# Nanobody substitutions against a bacterial surface antigen domain-containing protein

Target sequence: MQFQFLRPTTALCILLGGICQPAQALELRWLQYSPVRYFTDKDWDMMKETARQLLNSGKDGDSATWENPESGNQGSLRALSTIEKGGTTCREAEITNQAKKRSGTSRFIFCRQADGTWKISR

Starting nanobody (VHH): QWQLVESGGGLVQAGGSLRLSCTASGRSFSTANMGWYRQTAGNEREWVAFIDSGGRTEYADSVKGRFTISRDNAKNTVYLQMNSLKPEDTAVYYCARFFWPGDSLDDLAYWGQGTPVTVSS

The target was a bacterial surface antigen domain-containing protein, or possibly one domain of it. Both chains are numbered sequentially, without an antibody numbering scheme. All structures were computer models, and the effects on binding were predicted from their interfaces rather than measured.

The site combined helices bearing target W30, L31, W44 and A51 with strands bearing F108, W118 and I120. Charged target residues, including R37, D41, K48 and R52, accompanied this hydrophobic surface. The starting nanobody engaged it mainly through CDR3, with help from CDR2 and the framework. Each trial modified the incumbent, the best design so far, and was compared with it.

## Trial 1: Positions 33 and 105

Changing N to I at position 33 and L to G at position 105 made predicted affinity far lower, and the starting design stayed. The variant could not be placed reliably on the target. N33 in CDR1 had made no consistent contact, whereas L105 in CDR3 had rested against target A51, R52 and W118. Removing that hydrophobic side chain was a plausible cause, although the substitutions were not separated.

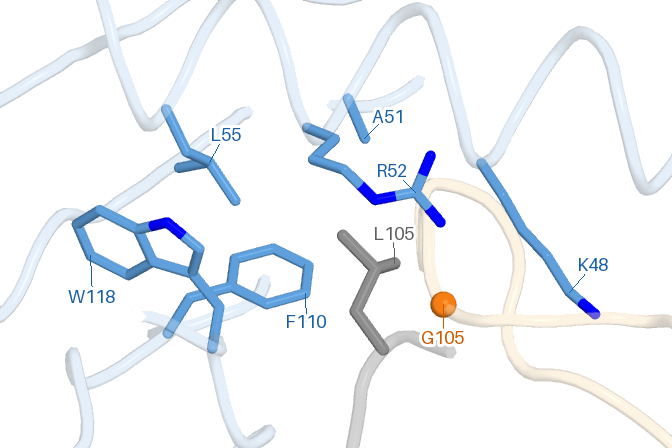
L to G at position 105, laid onto the earlier pose near target A51, R52 and W118, with the old residue gray, the new one orange and target residues blue. Only one of the repeated predictions is pictured each time, with dashes for its possible hydrogen bonds; the text counts only contacts that most of the models share.

## Trial 2: Positions 100 and 103

With W to R at position 100 and D to R at position 103, the nanobody was predicted to bind far worse, and neither substitution was kept. In CDR3, W100 had touched target Q24 and E27, while D103 had hydrogen-bonded backbone to backbone with target I120. Added positive charge may have suited this rather basic site poorly, but no dependable pose was available to check.

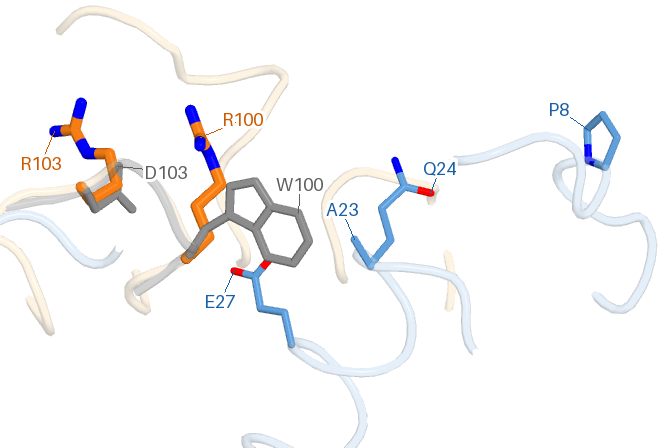
W to R at position 100 and D to R at position 103, with target P8, A23, Q24 and E27.

## Trial 3: Positions 58 and 101

E to D at position 58 and P to M at position 101 gave higher predicted affinity and a new incumbent. In CDR2, E58 had lain against target L28 and Q32; the shorter D58 formed a salt bridge with target R37. In CDR3, proline had only grazed target I120 and S121, while the longer methionine settled against target R7 and S121. Either change could have supplied the gain.

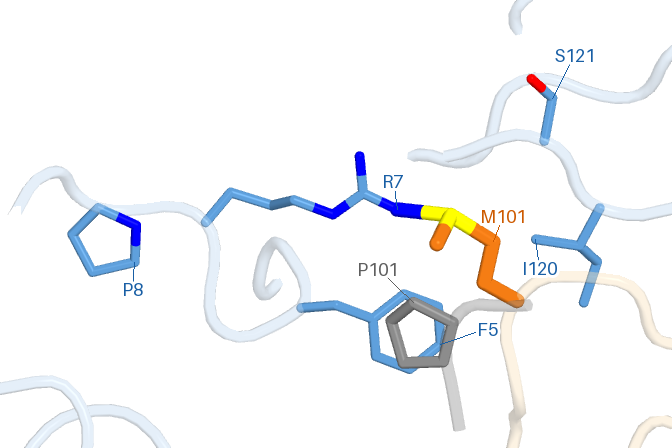
P to M at position 101, with target R7, I120 and S121.

## Trial 4: Positions 54 and 56

Predicted affinity was lower after G to D at position 54 and R to D at position 56, so both CDR2 substitutions were dropped. R56 had leaned on target L28, but neither aspartate found a stable partner. The pose shifted, and a new hydrogen bond from binder W111 to target D41 apparently did not compensate.

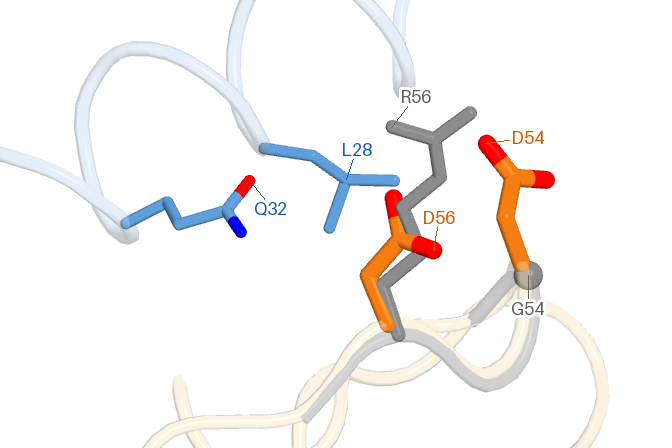
G to D at position 54 and R to D at position 56, with the old binder laid onto the new pose near target L28 and Q32.

## Trial 5: Positions 54 and 105

G to R at position 54 with L to D at position 105 was predicted to bind far worse, leaving the incumbent in place. No credible pose emerged. G54 had lacked a regular contact, while L105 had sat against target A51, R52 and F110. Burying a carboxylate in that largely nonpolar spot was probably costly, though the new arginine may have contributed.

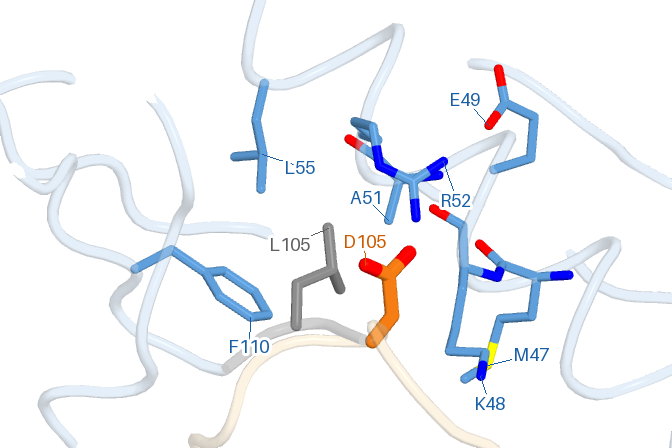
L to D at position 105, laid onto the earlier pose near target A51, R52 and F110.

## Trial 6: Positions 33 and 105

Pairing N to G at position 33 with L to F at position 105 lowered predicted affinity, and the pair was set aside. Position 33 had no consistent contact either way. F105 kept the backbone hydrogen bond with target W118 and still met target A51 and F110, but exchanged R52 for K48 and I120. Binder M101 also lost target S121. The ring may have fitted less well than leucine, or glycine may have loosened CDR1.

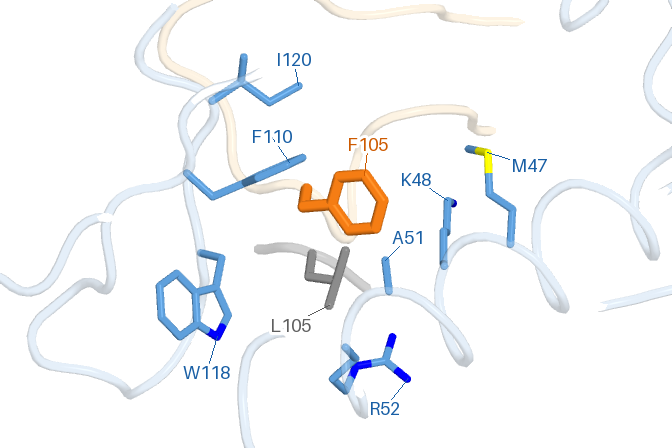
L to F at position 105, with target K48, A51, F110 and I120.

## Trial 7: Position 100

The variant with W to A at position 100 was predicted to bind better and became the incumbent. The tryptophan had only brushed target F5 and I120, and alanine remained marginally in touch with I120. Binder L108 lost its contact with target W44. These contacts did not explain the gain; perhaps removing a bulky, little-used ring let CDR3 settle more easily.

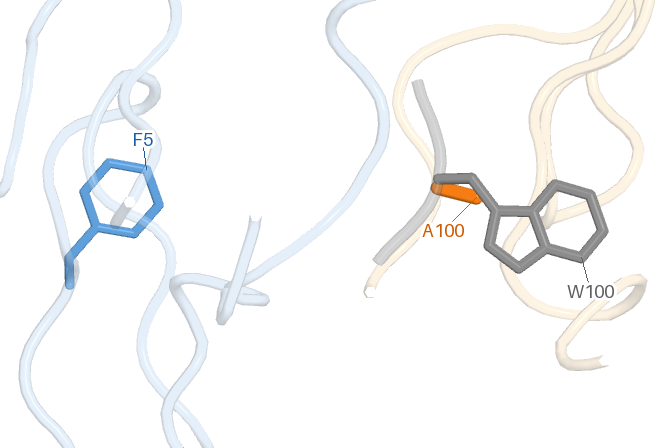
W to A at position 100, with target F5.

## Trial 8: Positions 50 and 99

F to P at position 50 and F to L at position 99 gave lower predicted affinity and were not retained. In CDR2, P50 kept target L31 but traded R37 for L28. In CDR3, L99 kept target W30, F108 and I120 but no longer reached W44 or M47. The pose moved, and binder Y37 and D58 lost their polar links to target R37. Either aromatic ring could have been helping to hold the original orientation.

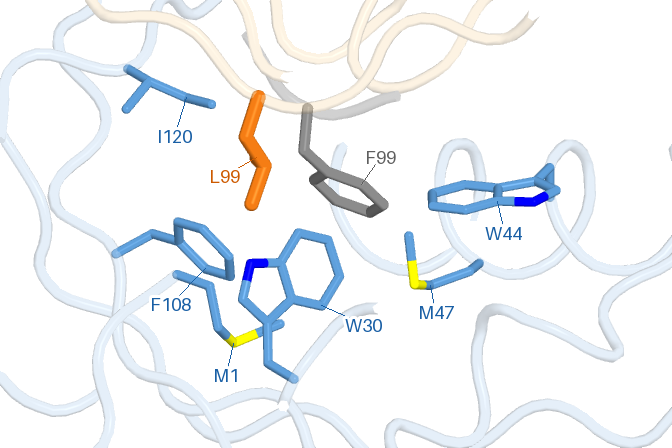
F to L at position 99, with target W30, W44, M47, F108 and I120.

## Trial 9: Position 105

On its own, L to P at position 105 was predicted to bind worse, so leucine stayed. Proline touched target A51, R52 and W118 but lost F110 and the backbone hydrogen bond with W118, consistent with its lack of an amide hydrogen. Binder F99 and L108 also lost contact with target I120. Both backbone and side chain therefore seemed to matter here.

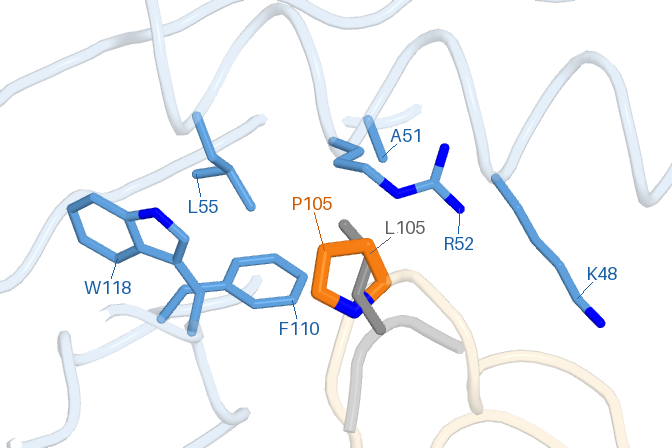
L to P at position 105, with target A51, R52, F110 and W118.

## Trial 10: Positions 53 and 109

Predicted affinity was higher with S to T at position 53 and A to N at position 109, and both were carried forward. Position 53 in CDR2 had no regular target partner before or after. In CDR3, N109 preserved alanine's contact with target W44 and added a hydrogen bond to target K48, a natural partner for an amide. Binder L105 also gained contact with target L55 and W118. Neither substitution could be credited alone.

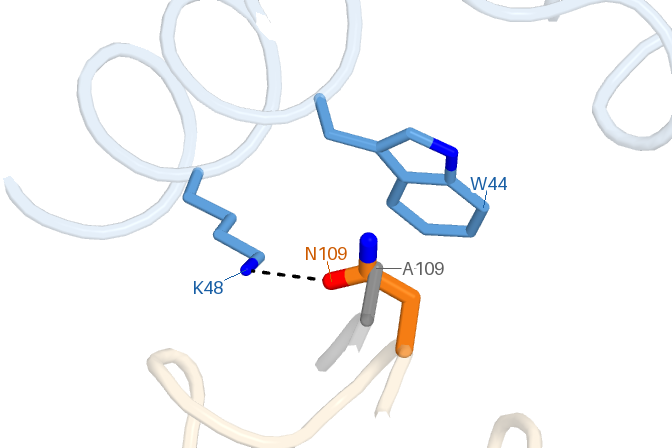
A to N at position 109, with target W44 and K48.

## Trial 11: Positions 31 and 102

T to H at position 31 plus G to M at position 102 lowered predicted affinity, and the incumbent stood. Position 31 in CDR1 still made no lasting contact, and M102 retained glycine's backbone hydrogen bond with target I120. The contacts left the loss unexplained, though the CDR3 backbone may have needed glycine's conformational freedom.

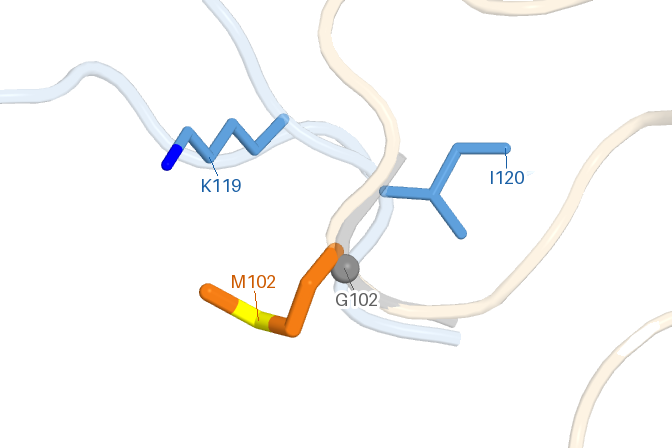
G to M at position 102, with target K119 and I120.

## Trial 12: Position 101

Reverting M to P at position 101 left predicted affinity about the same, so methionine remained. It had lain against target L26 and S121, whereas proline only skimmed target I120 and S121. Those methionine contacts thus appeared dispensable. This pointed to binder D58 as the likelier contributor in trial 3, although the surrounding sequence had since changed.

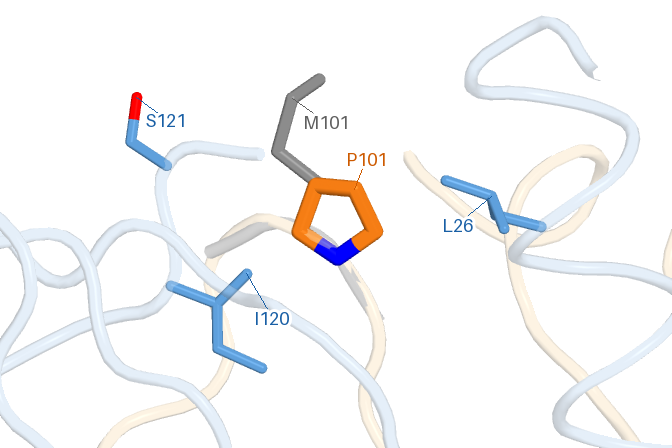
M to P at position 101, with target L26, I120 and S121.

## Trial 13: Position 98

After F to E at position 98, the nanobody was predicted to bind far worse, and phenylalanine was kept. This CDR3 ring had bridged target L31 and W44. Glutamate hydrogen-bonded to the backbone of target W30 and L31 but abandoned W44, while binder Y37 and D58 lost their bonds to target R37. The new polar contacts probably could not repay the loss of aromatic packing and the cost of burying a charge.

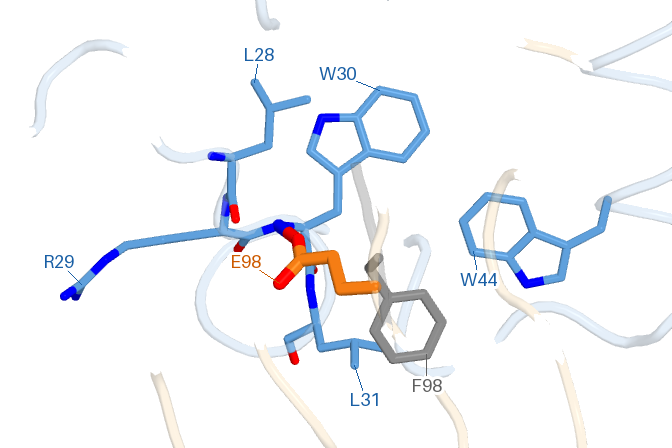
F to E at position 98, with target W30, L31 and W44.

## Trial 14: Positions 101 and 109

Combining M to P at position 101 with N to F at position 109 made little difference to predicted affinity, and the incumbent was unchanged. P101 again made only glancing contact with target I120 and S121. F109 stayed against target W44 without the hydrogen bond to target K48. That bond seemed inessential, or aromatic contact may have offset its loss.

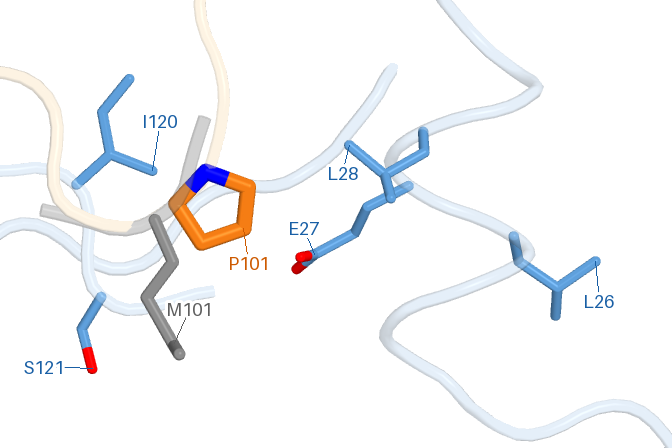
M to P at position 101, with target L26, E27, L28, I120 and S121.

## Trial 15: Position 33

N to D at position 33 gave lower predicted affinity and was not adopted. In this incumbent, N33 rested against target L31, while aspartate made no consistent contact. Because the two residues are similar in size, the likely problem was a charge beside a hydrophobic side chain.

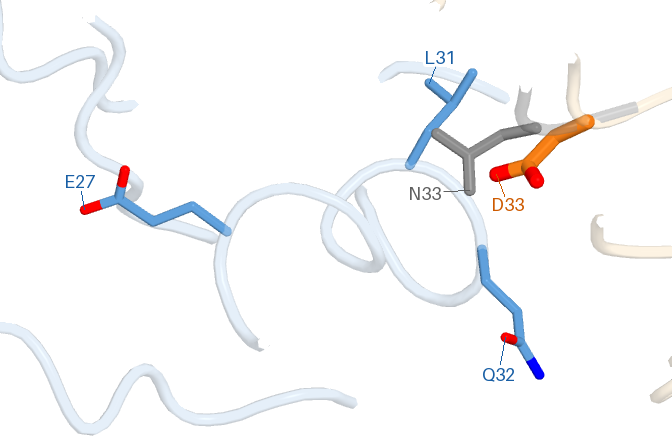
N to D at position 33, with target E27, L31 and Q32.

## Trial 16: Positions 54 and 99

The variant carrying G to K at position 54 and F to W at position 99 was predicted to bind far worse and was discarded. K54, like glycine, found no steady partner. W99 kept target W30, F108 and I120 but exchanged W44 for E27. The pose shifted, and binder F98 also lost target W44. The larger ring may have displaced CDR3, although an effect of the lysine could not be excluded.

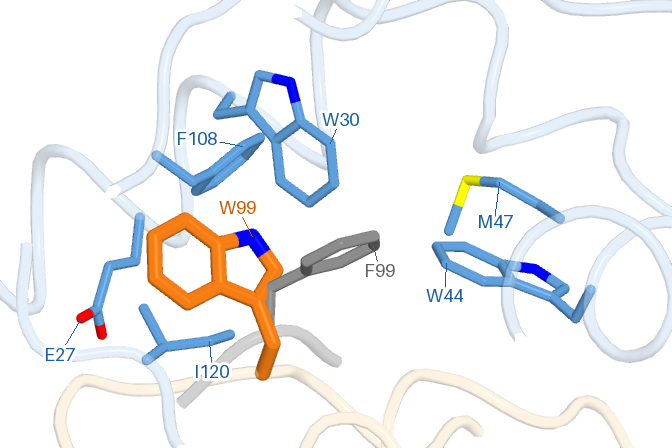
F to W at position 99, with target E27, W30, W44, F108 and I120.

## Trial 17: Position 57

Predicted affinity was essentially unchanged by T to L at position 57, so threonine stayed. Both residues at this CDR2 position made only faint contact with target Q32, apparently leaving extra hydrophobic bulk little to engage. Binder R56 lost contact with target R29 at no evident cost.

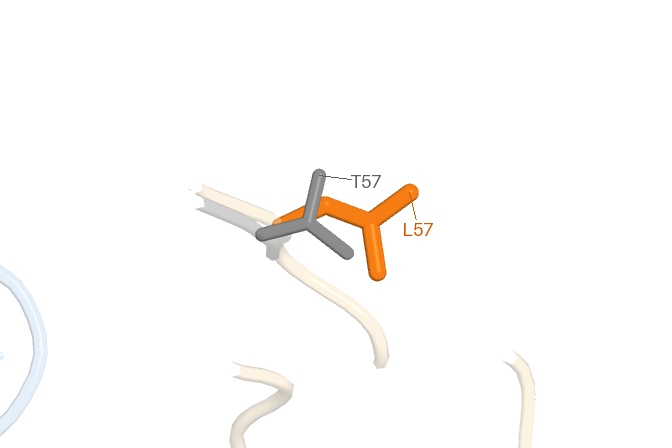
T to L at position 57, with no target residue close enough to be drawn.

## The best design and what the target wants

The best design was the incumbent from trial 10: QWQLVESGGGLVQAGGSLRLSCTASGRSFSTANMGWYRQTAGNEREWVAFIDTGGRTDYADSVKGRFTISRDNAKNTVYLQMNSLKPEDTAVYYCARFFAMGDSLDDLNYWGQGTPVTVSS

It differed from the start by T53, D58, A100, M101 and N109. Its predicted affinity was far higher than the start's, and its interface was modelled with moderate confidence.

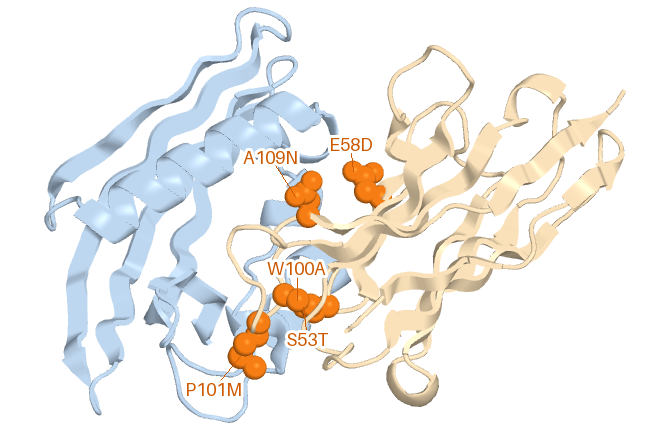
The whole final complex, with the target pale blue, the binder pale orange and side chains that differ from the start as orange spheres.

The predictions favored a hydrophobic CDR3 core: phenylalanine at 98 against target L31 and W44, phenylalanine at 99 among target W30, W44, F108 and I120, and leucine at 105 beside target A51, L55, F110 and W118. They also favored backbone pairing, from binder G102 and D103 to target I120 and from binder L105 to target W118, with a small residue at binder position 100.

Around that core, the favored design placed binder F50 against target L31 and R37, with a hydrogen bond from binder Y37 to the target R37 backbone. Salt bridges joined binder D58, R45 and D106 to target R37, D41 and R52, respectively. Binder positions 57, 101 and 109 tolerated the alternatives tried in the final background.

Single substitutions argued against negative charge at 33 or 98, tryptophan at 100 and proline at 105. With less certainty, because the changes came in pairs, the predictions also disfavored resizing F99, replacing F50, G54 or G102, putting arginines at 100 and 103, and using glycine, aspartate or phenylalanine at 105.